Engineer: The target is a DUF1349 domain-containing protein from Bacillales: MWQNYEWLNKPTEIDNQQQLKFTTAGDTDFWRNTYYGFNRMTGHALLKPVPAPSFSCRIEVKLHPHQTYDQAGILLYLNEDNWLKVSAEFIPDGKSHLGAVVTSFGYSDWSSRDIDNTVFDQPLTFELVCNQQDVELYFIDGETKEQLRIAHLHAEGDWKVGPYACSPNLEGQGCDVEVLAFDCRTK

The starting design is a 68-residue minibinder: MLELIQRVPVNSERFKTVRIYRIPDSKDFPYLVKSRRKNGTRIIQFYPTADYVEEYYEFVGIPVKVPR

Predicted starting complex, target first:
């Protein structure tokens, strides 16, 4: 199933016999430089070369969040200075976020849309559609497909894509993540 | 210390507002854009030049001319 995938920041507890299951470590994130110089490239991602310059990927992921910003989704990654993530981010005492971060030449942006915490009661489905350097990010809820973000990739190179998860809270013990499906198709 | 330099006129199926700011002490990315989509998405972007701002917003169908 996961042949030709390589870990970025491999988790210490992994079970991939039927489906990929792992536990995030605390103090893990993907963020570069913006917002007072914060830098973390410690999130967990299982990455494979993109299949073509134009492609789509879909993830179905179950997250068991415990702390603020426990998250899972898709990472599209070139290097520490150029990447994109799309995910659900848990916030226990309010609305959680469907979010995306695009990092270009070492500077992260951000976007978010509020969503009810009950979204974590079921598997979450995200889709990434890339046409050359243009990326569209979607959240899928049954038959509803909602575009979260449109992004442009400024850097060229050997991009990789795959499931990611992280637990940014310093005092967090991480969370359990189950990747139920991950599929990439050429366009 | 963000300096609002433009409230972009928006006639878009996807965007509600687009506002362009200058970050006075930023040498590498002096342009910050805050936008909101009609579906409730909030976006904060950092750009090195006015040309990059114009390029992105043209791509998403919003004509933008950033004062220089």
């Amino acid at each position: 199933m996961w042949q030709n995938y390589e870990w970025l920041n491999k988790p210490t507890e992994i079970d991939n016999q039927q489906q990929l299951k792992f536990t995030t470590a605390g103090d893990t994130d993907f963020w570069r430089n913006t917002y007072y110089g914060f830098n973390r490239m410690t999130g967990h991602a299982l990455l494979k070369p993109v299949p073509a310059p134009s492609f789509s990927c879909r993830i179905e992921v179950k997250l068991h969040p415990h702390q603020t910003y426990d998250q899972a989704g898709i990472l599209l990654y070139l290097n520490e200075d150029n990447w994109l993530k799309v995910s659900a981010e848990f916030i226990p005492d309010g609305k959680s976020h469907l979010g995306a971060v695009v990092t270009s030449f070492g500077y992260s942006d951000w976007s978010s849309r509020d969503i009810d915490n009950t979204v974590f009661d079921q598997p979450l489905t995200f889709e990434l559609v890339c046409n050359q350097q243009d990326v569209e990010l979607y959240f899928i809820d049954g038959e509803t497909k909602e575009q979260l973000r449109i992004a442009h990739l400024h850097a060229e190179g050997d991009w990789k894509v795959g499931p990611y998860a992280c637990s940014p809270n310093l005092e967090g013990q991480g969370c359990d993540v189950e990747v139920l499906a991950f599929d990439c198709r050429t366009k | 210390m963000l300096e609002l330099i433009q409230r972009v006129p928006v006639n878009s199926e996807r965007f509600k507002t687009v506002r362009i700011y200058r970050i006075p002490d930023s040498k590498d990315f002096p342009y910050l854009v805050k936008s909101r989509r009609k579906n409730g998405t909030r976006i904060i972007q950092f750009y090195p030049t006015a040309d990059y701002v114009e390029e992105y917003y043209e791509f998403v169908g919003i004509p933008v001319k950033v004062p220089r």

Where do they meet?

Analyst: The binder's fourth strand pairs with a target strand, with backbone hydrogen bonds from binder Arg42 and Ile44 to target Ser112 and Trp110. The binder's helix lies against target Asp134, Ile150 and His154, while its loops reach target Tyr107 and Gln147. All the structures and binding effects here are computed predictions, plausible but unmeasured.

Engineer: What does phenylalanine 59 to leucine do, in the binder's helix?

Analyst: It scores above the start and becomes the baseline. Phenylalanine rests against target Asp134 and Ile150, while leucine keeps only Asp134. Elsewhere, binder Arg37 and Asn39 gain hydrogen bonds to the target's Gln147 backbone and Glu146, respectively, so the smaller side chain may let the binder settle differently.

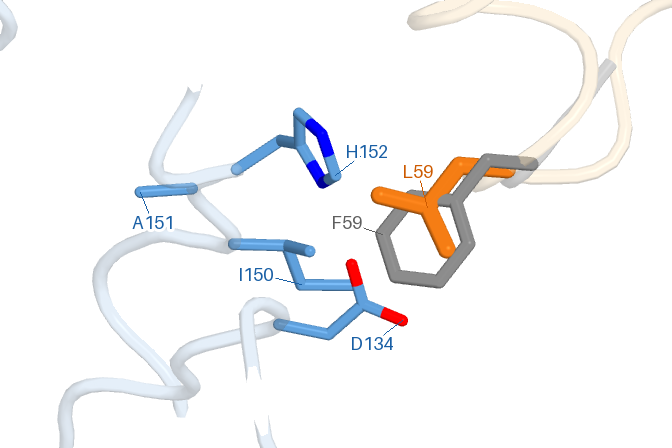
Phenylalanine 59 to leucine, with the old side chain gray, the new one orange, and target Asp134, Ile150, Ala151 and His152 blue. Only one of the repeated predictions is pictured each time, with dashes for its possible hydrogen bonds; the text counts only contacts that most of the models share.

Engineer: And threonine 41 to aspartate, on the fourth strand?

Analyst: That candidate scores far below the baseline. Threonine grazes target Ser111, Ser112, Arg113 and Leu148; with aspartate, the binder has no reliable placement. A charge beside Leu148 may be costly, and aspartate generally suits strands poorly.

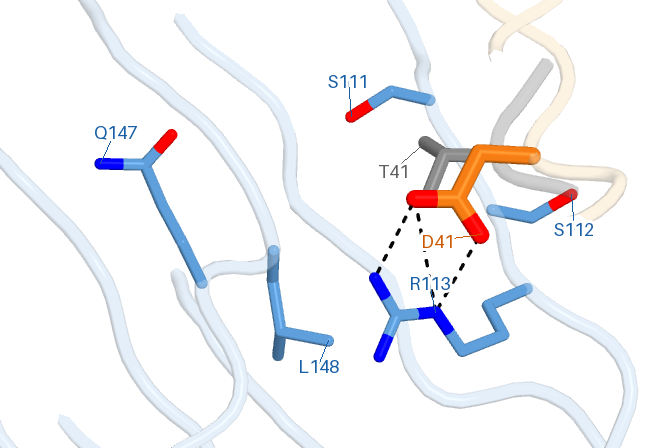
Threonine 41 to aspartate, near target Ser111, Arg113 and Leu148.

Engineer: What about leucine 59 to asparagine?

Analyst: It falls far below the baseline. Leucine leans on target Asp134, but asparagine yields no trustworthy complex. This position probably needs a nonpolar side chain that favors a helix.

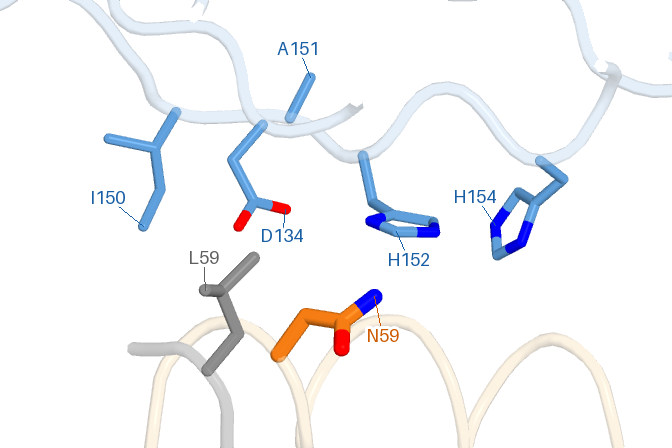
Leucine 59 to asparagine, beside target Asp134, Ile150 and His152.

Engineer: Suppose isoleucine 43 to asparagine comes with leucine 59 to arginine.

Analyst: Together they score far below the baseline. On the fourth strand, Ile43 sits against target Ser111 and Arg149, and Leu59 meets target Asp134. With both made polar, the binding geometry is uncertain. Lost nonpolar packing could explain it, though neither mutation can be blamed alone.

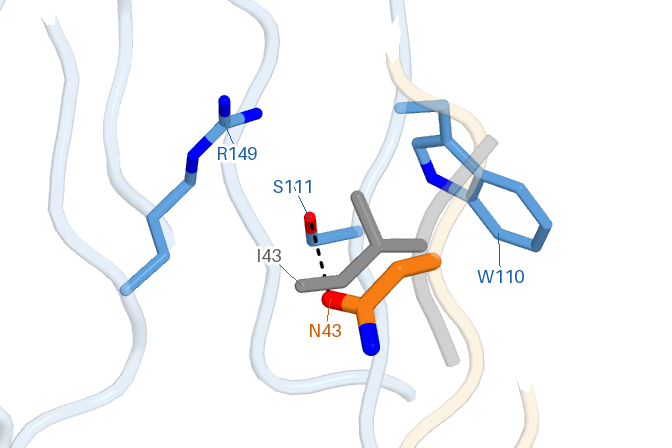
Isoleucine 43 to asparagine, with target Trp110, Ser111 and Arg149.

Engineer: How does threonine 41 to valine fare?

Analyst: It scores far above the baseline and is carried forward. Valine keeps threonine's branched shape but replaces the hydroxyl with a methyl, turning glancing contact into packing against target Arg113 and Leu148. That nonpolar fit probably drives the gain. Binder Arg37 also settles against target Gln147, although the two hydrogen bonds gained with Leu59 disappear, as does binder Ile44's packing with target Trp110.

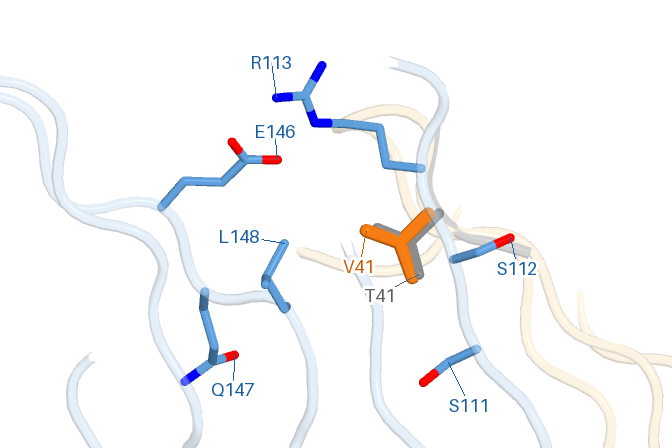
Threonine 41 to valine, among target Ser111, Arg113, Gln147 and Leu148.

Engineer: And asparagine 39 to alanine, in the preceding loop?

Analyst: This one lands far below the baseline. Asparagine hydrogen-bonds to the target's Gln147 backbone, whereas alanine only brushes target Arg113. Binder Arg37 and Val41 also lose their packing against target Gln147 and Leu148, suggesting that the amide steadies the surrounding segment.

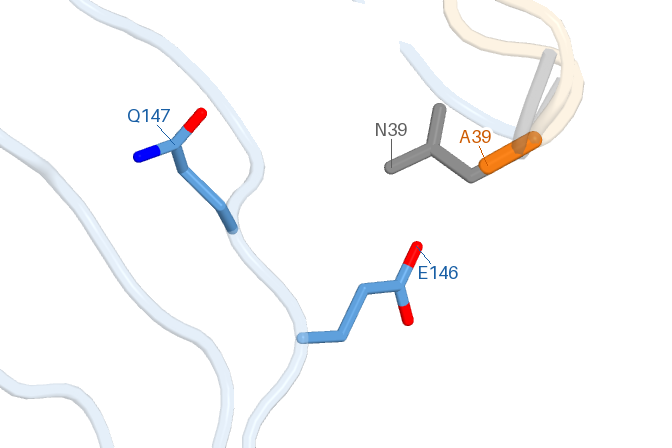
Asparagine 39 to alanine, near target Glu146 and Gln147.

Engineer: In another binder loop, what does aspartate 28 to valine do?

Analyst: The candidate scores far below the baseline. Aspartate, hydrogen-bonded to target Tyr107 in the starting design, only skims it in this baseline. Valine packs against that tyrosine, and binder Ile44 regains its packing with target Trp110, so the contacts don't explain the drop.

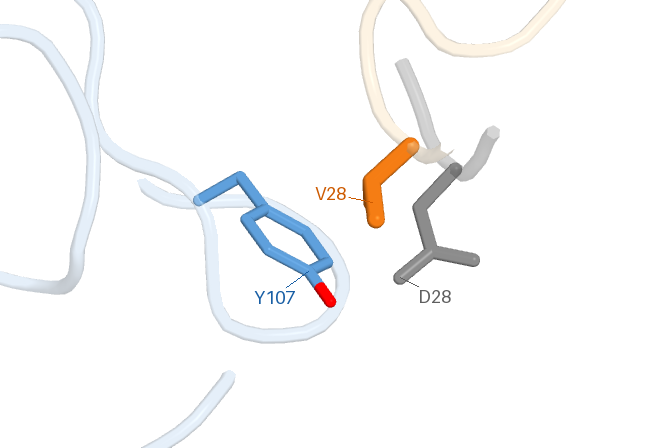
Aspartate 28 to valine, beside target Tyr107.

Engineer: What about arginine 37 to isoleucine, on the third strand?

Analyst: It comes in far below the baseline. Arginine lies against target Gln147 and hydrogen-bonds to it; isoleucine, shorter and nonpolar, makes no lasting contact. A new hydrogen bond from binder Arg14 to Gln147, and packing of binder Ile44 with target Trp110, apparently cannot compensate.

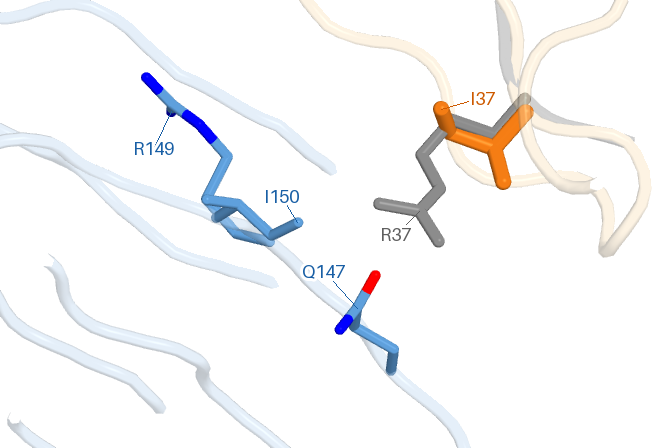
Arginine 37 to isoleucine, with target Gln147, Arg149 and Ile150.

Engineer: And aspartate 28 to tryptophan?

Analyst: Tryptophan scores far below the baseline. Aspartate's light touch on target Tyr107 gives way to a complex that cannot be modelled with confidence. The loop may depend on a small polar or charged residue here.

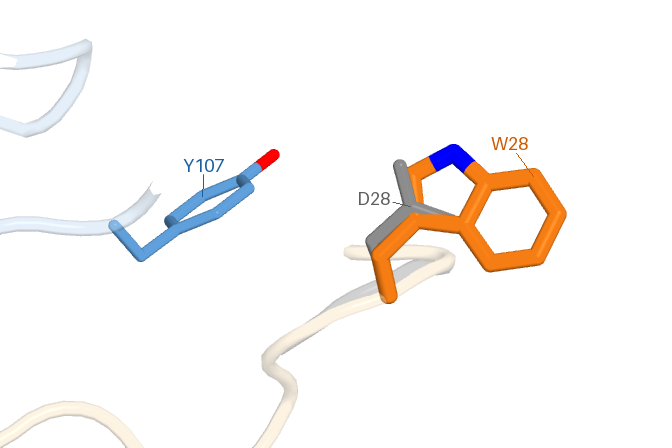
Aspartate 28 to tryptophan, overlaid on the baseline's pose beside target Tyr107.

Engineer: How does valine 41 to glutamate compare?

Analyst: It drops far below the baseline. Valine nestles against target Arg113 and Leu148, while glutamate leaves the binder's position unresolved. A nearby arginine might seem to invite an acid, but both acids fare badly, which suggests that nonpolar fit matters more than charge pairing.

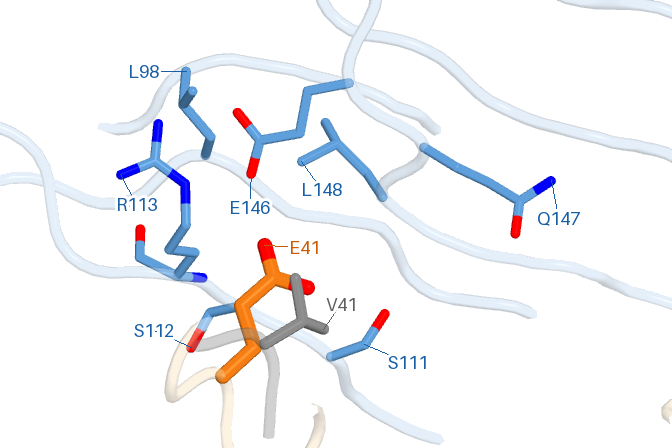
Valine 41 to glutamate, overlaid on the baseline's pose near target Leu98, Arg113 and Leu148.

Engineer: What happens with aspartate 28 to methionine?

Analyst: It scores below the baseline. Both side chains only graze target Tyr107, so the contacts offer no explanation. Flexible methionine may be easier to accommodate than valine or tryptophan, yet none matches aspartate.

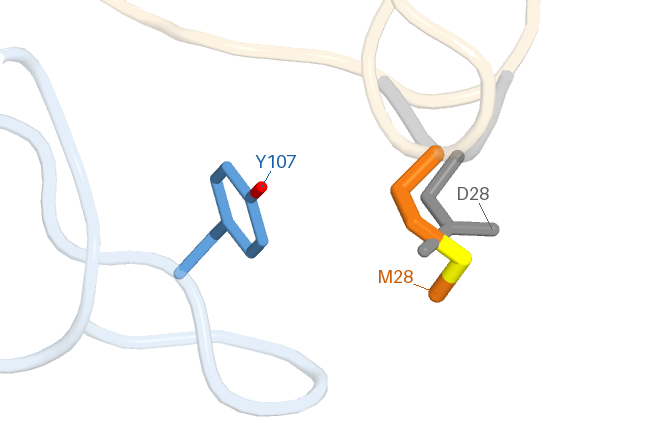
Aspartate 28 to methionine, next to target Tyr107.

Engineer: Take two loop mutations together: phenylalanine 29 to isoleucine and threonine 49 to asparagine.

Analyst: The pair scores above the baseline, and both are kept. Isoleucine rests on target Tyr107 as phenylalanine does, and position 49 has no persistent target contact either way. The gains appear nearby: binder Asp28 hydrogen-bonds to Tyr107, binder Phe46 meets target Asp109, and binder Pro48 meets target Phe105. The loops may seat better, but the credit cannot be assigned to either mutation.

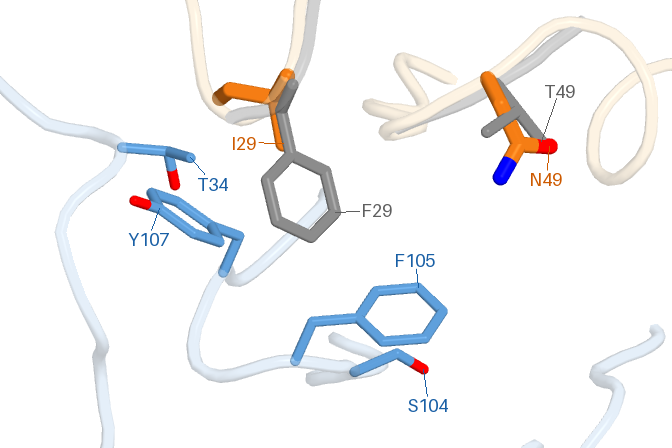
Phenylalanine 29 to isoleucine and threonine 49 to asparagine, with target Thr34, Phe105 and Tyr107.

Engineer: And tyrosine 47 to glutamine, on the fourth strand?

Analyst: That puts the candidate far below the baseline. Tyrosine hardly touches target His154, yet glutamine gives no dependable placement. So faint a contact explains little; the ring may instead support the binder's own fold.

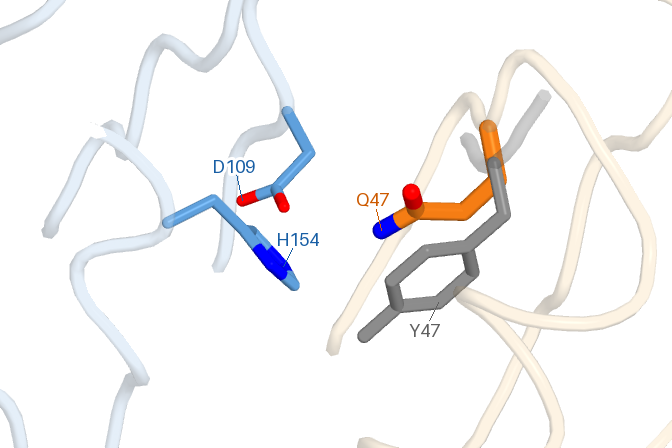
Tyrosine 47 to glutamine, near target Asp109 and His154.

Engineer: What about phenylalanine 46 to histidine with proline 48 to isoleucine?

Analyst: They score far below the baseline. Phe46, on the strand, lies against target Thr34 and Asp109, and Pro48, in the following loop, against target Phe105. No convincing complex emerges once both change. The more polar ring, the loss of proline's rigidity, or both could be responsible.

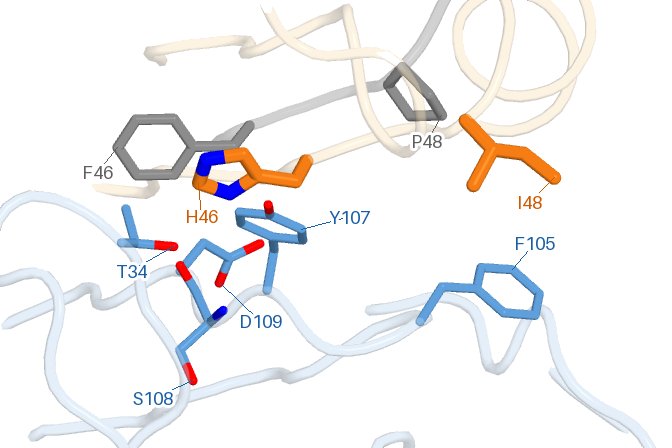
Phenylalanine 46 to histidine and proline 48 to isoleucine, with target Thr34, Phe105 and Asp109.

Engineer: How does isoleucine 43 to leucine do?

Analyst: It scores about level with the baseline, which keeps isoleucine. Both residues pack against target Ser111 and Arg149, so nonpolar bulk seems to matter more here than where the side chain branches.

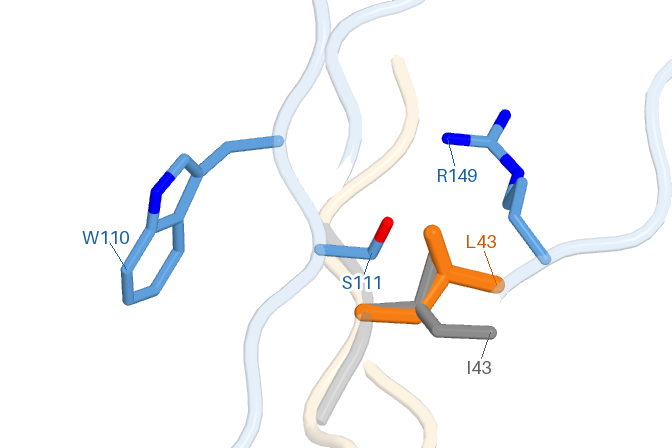
Isoleucine 43 to leucine, beside target Trp110, Ser111 and Arg149.

Engineer: Which design comes out best overall?

Analyst: The one combining phenylalanine 29 to isoleucine, threonine 41 to valine, threonine 49 to asparagine and phenylalanine 59 to leucine. It scores far above the start, and its interface is predicted with confidence.

Its sequence is: MLELIQRVPVNSERFKTVRIYRIPDSKDIPYLVKSRRKNGVRIIQFYPNADYVEEYYELVGIPVKVPR

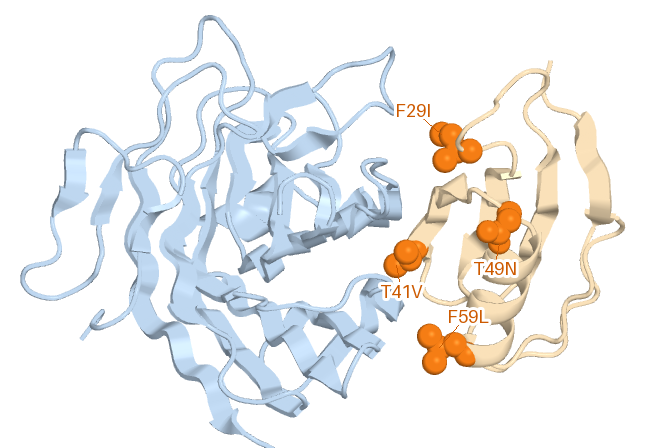
The whole final complex, with the target pale blue, the binder pale orange, and side chains that differ from the start as orange spheres.

Engineer: So what does this target want from a binder?

Analyst: The predictions favor a strand paired through the backbones of binder Arg42 and Ile44 with target Ser112 and Trp110. Along it, they favor nonpolar side chains: valine at 41 against target Leu148, and isoleucine or leucine at 43 against target Ser111 and Arg149. In the helix, leucine is preferred at 59, where in the final model it meets target Asp134 and joins binder Tyr56 and Val60 around target Ile150.

The favored polar groups are binder Arg37 and Asn39, hydrogen-bonding to target Gln147, and binder Asp28, hydrogen-bonding to target Tyr107 with binder Ile29 packed alongside. The binder's Phe46, Tyr47 and Pro48 look worth keeping, though 46 and 48 change only as a pair.

Predicted binding suffers with an acid at 41, asparagine at 59, glutamine at 47, or nonpolar replacements at 28, 37 and 39, even when a replacement adds contacts.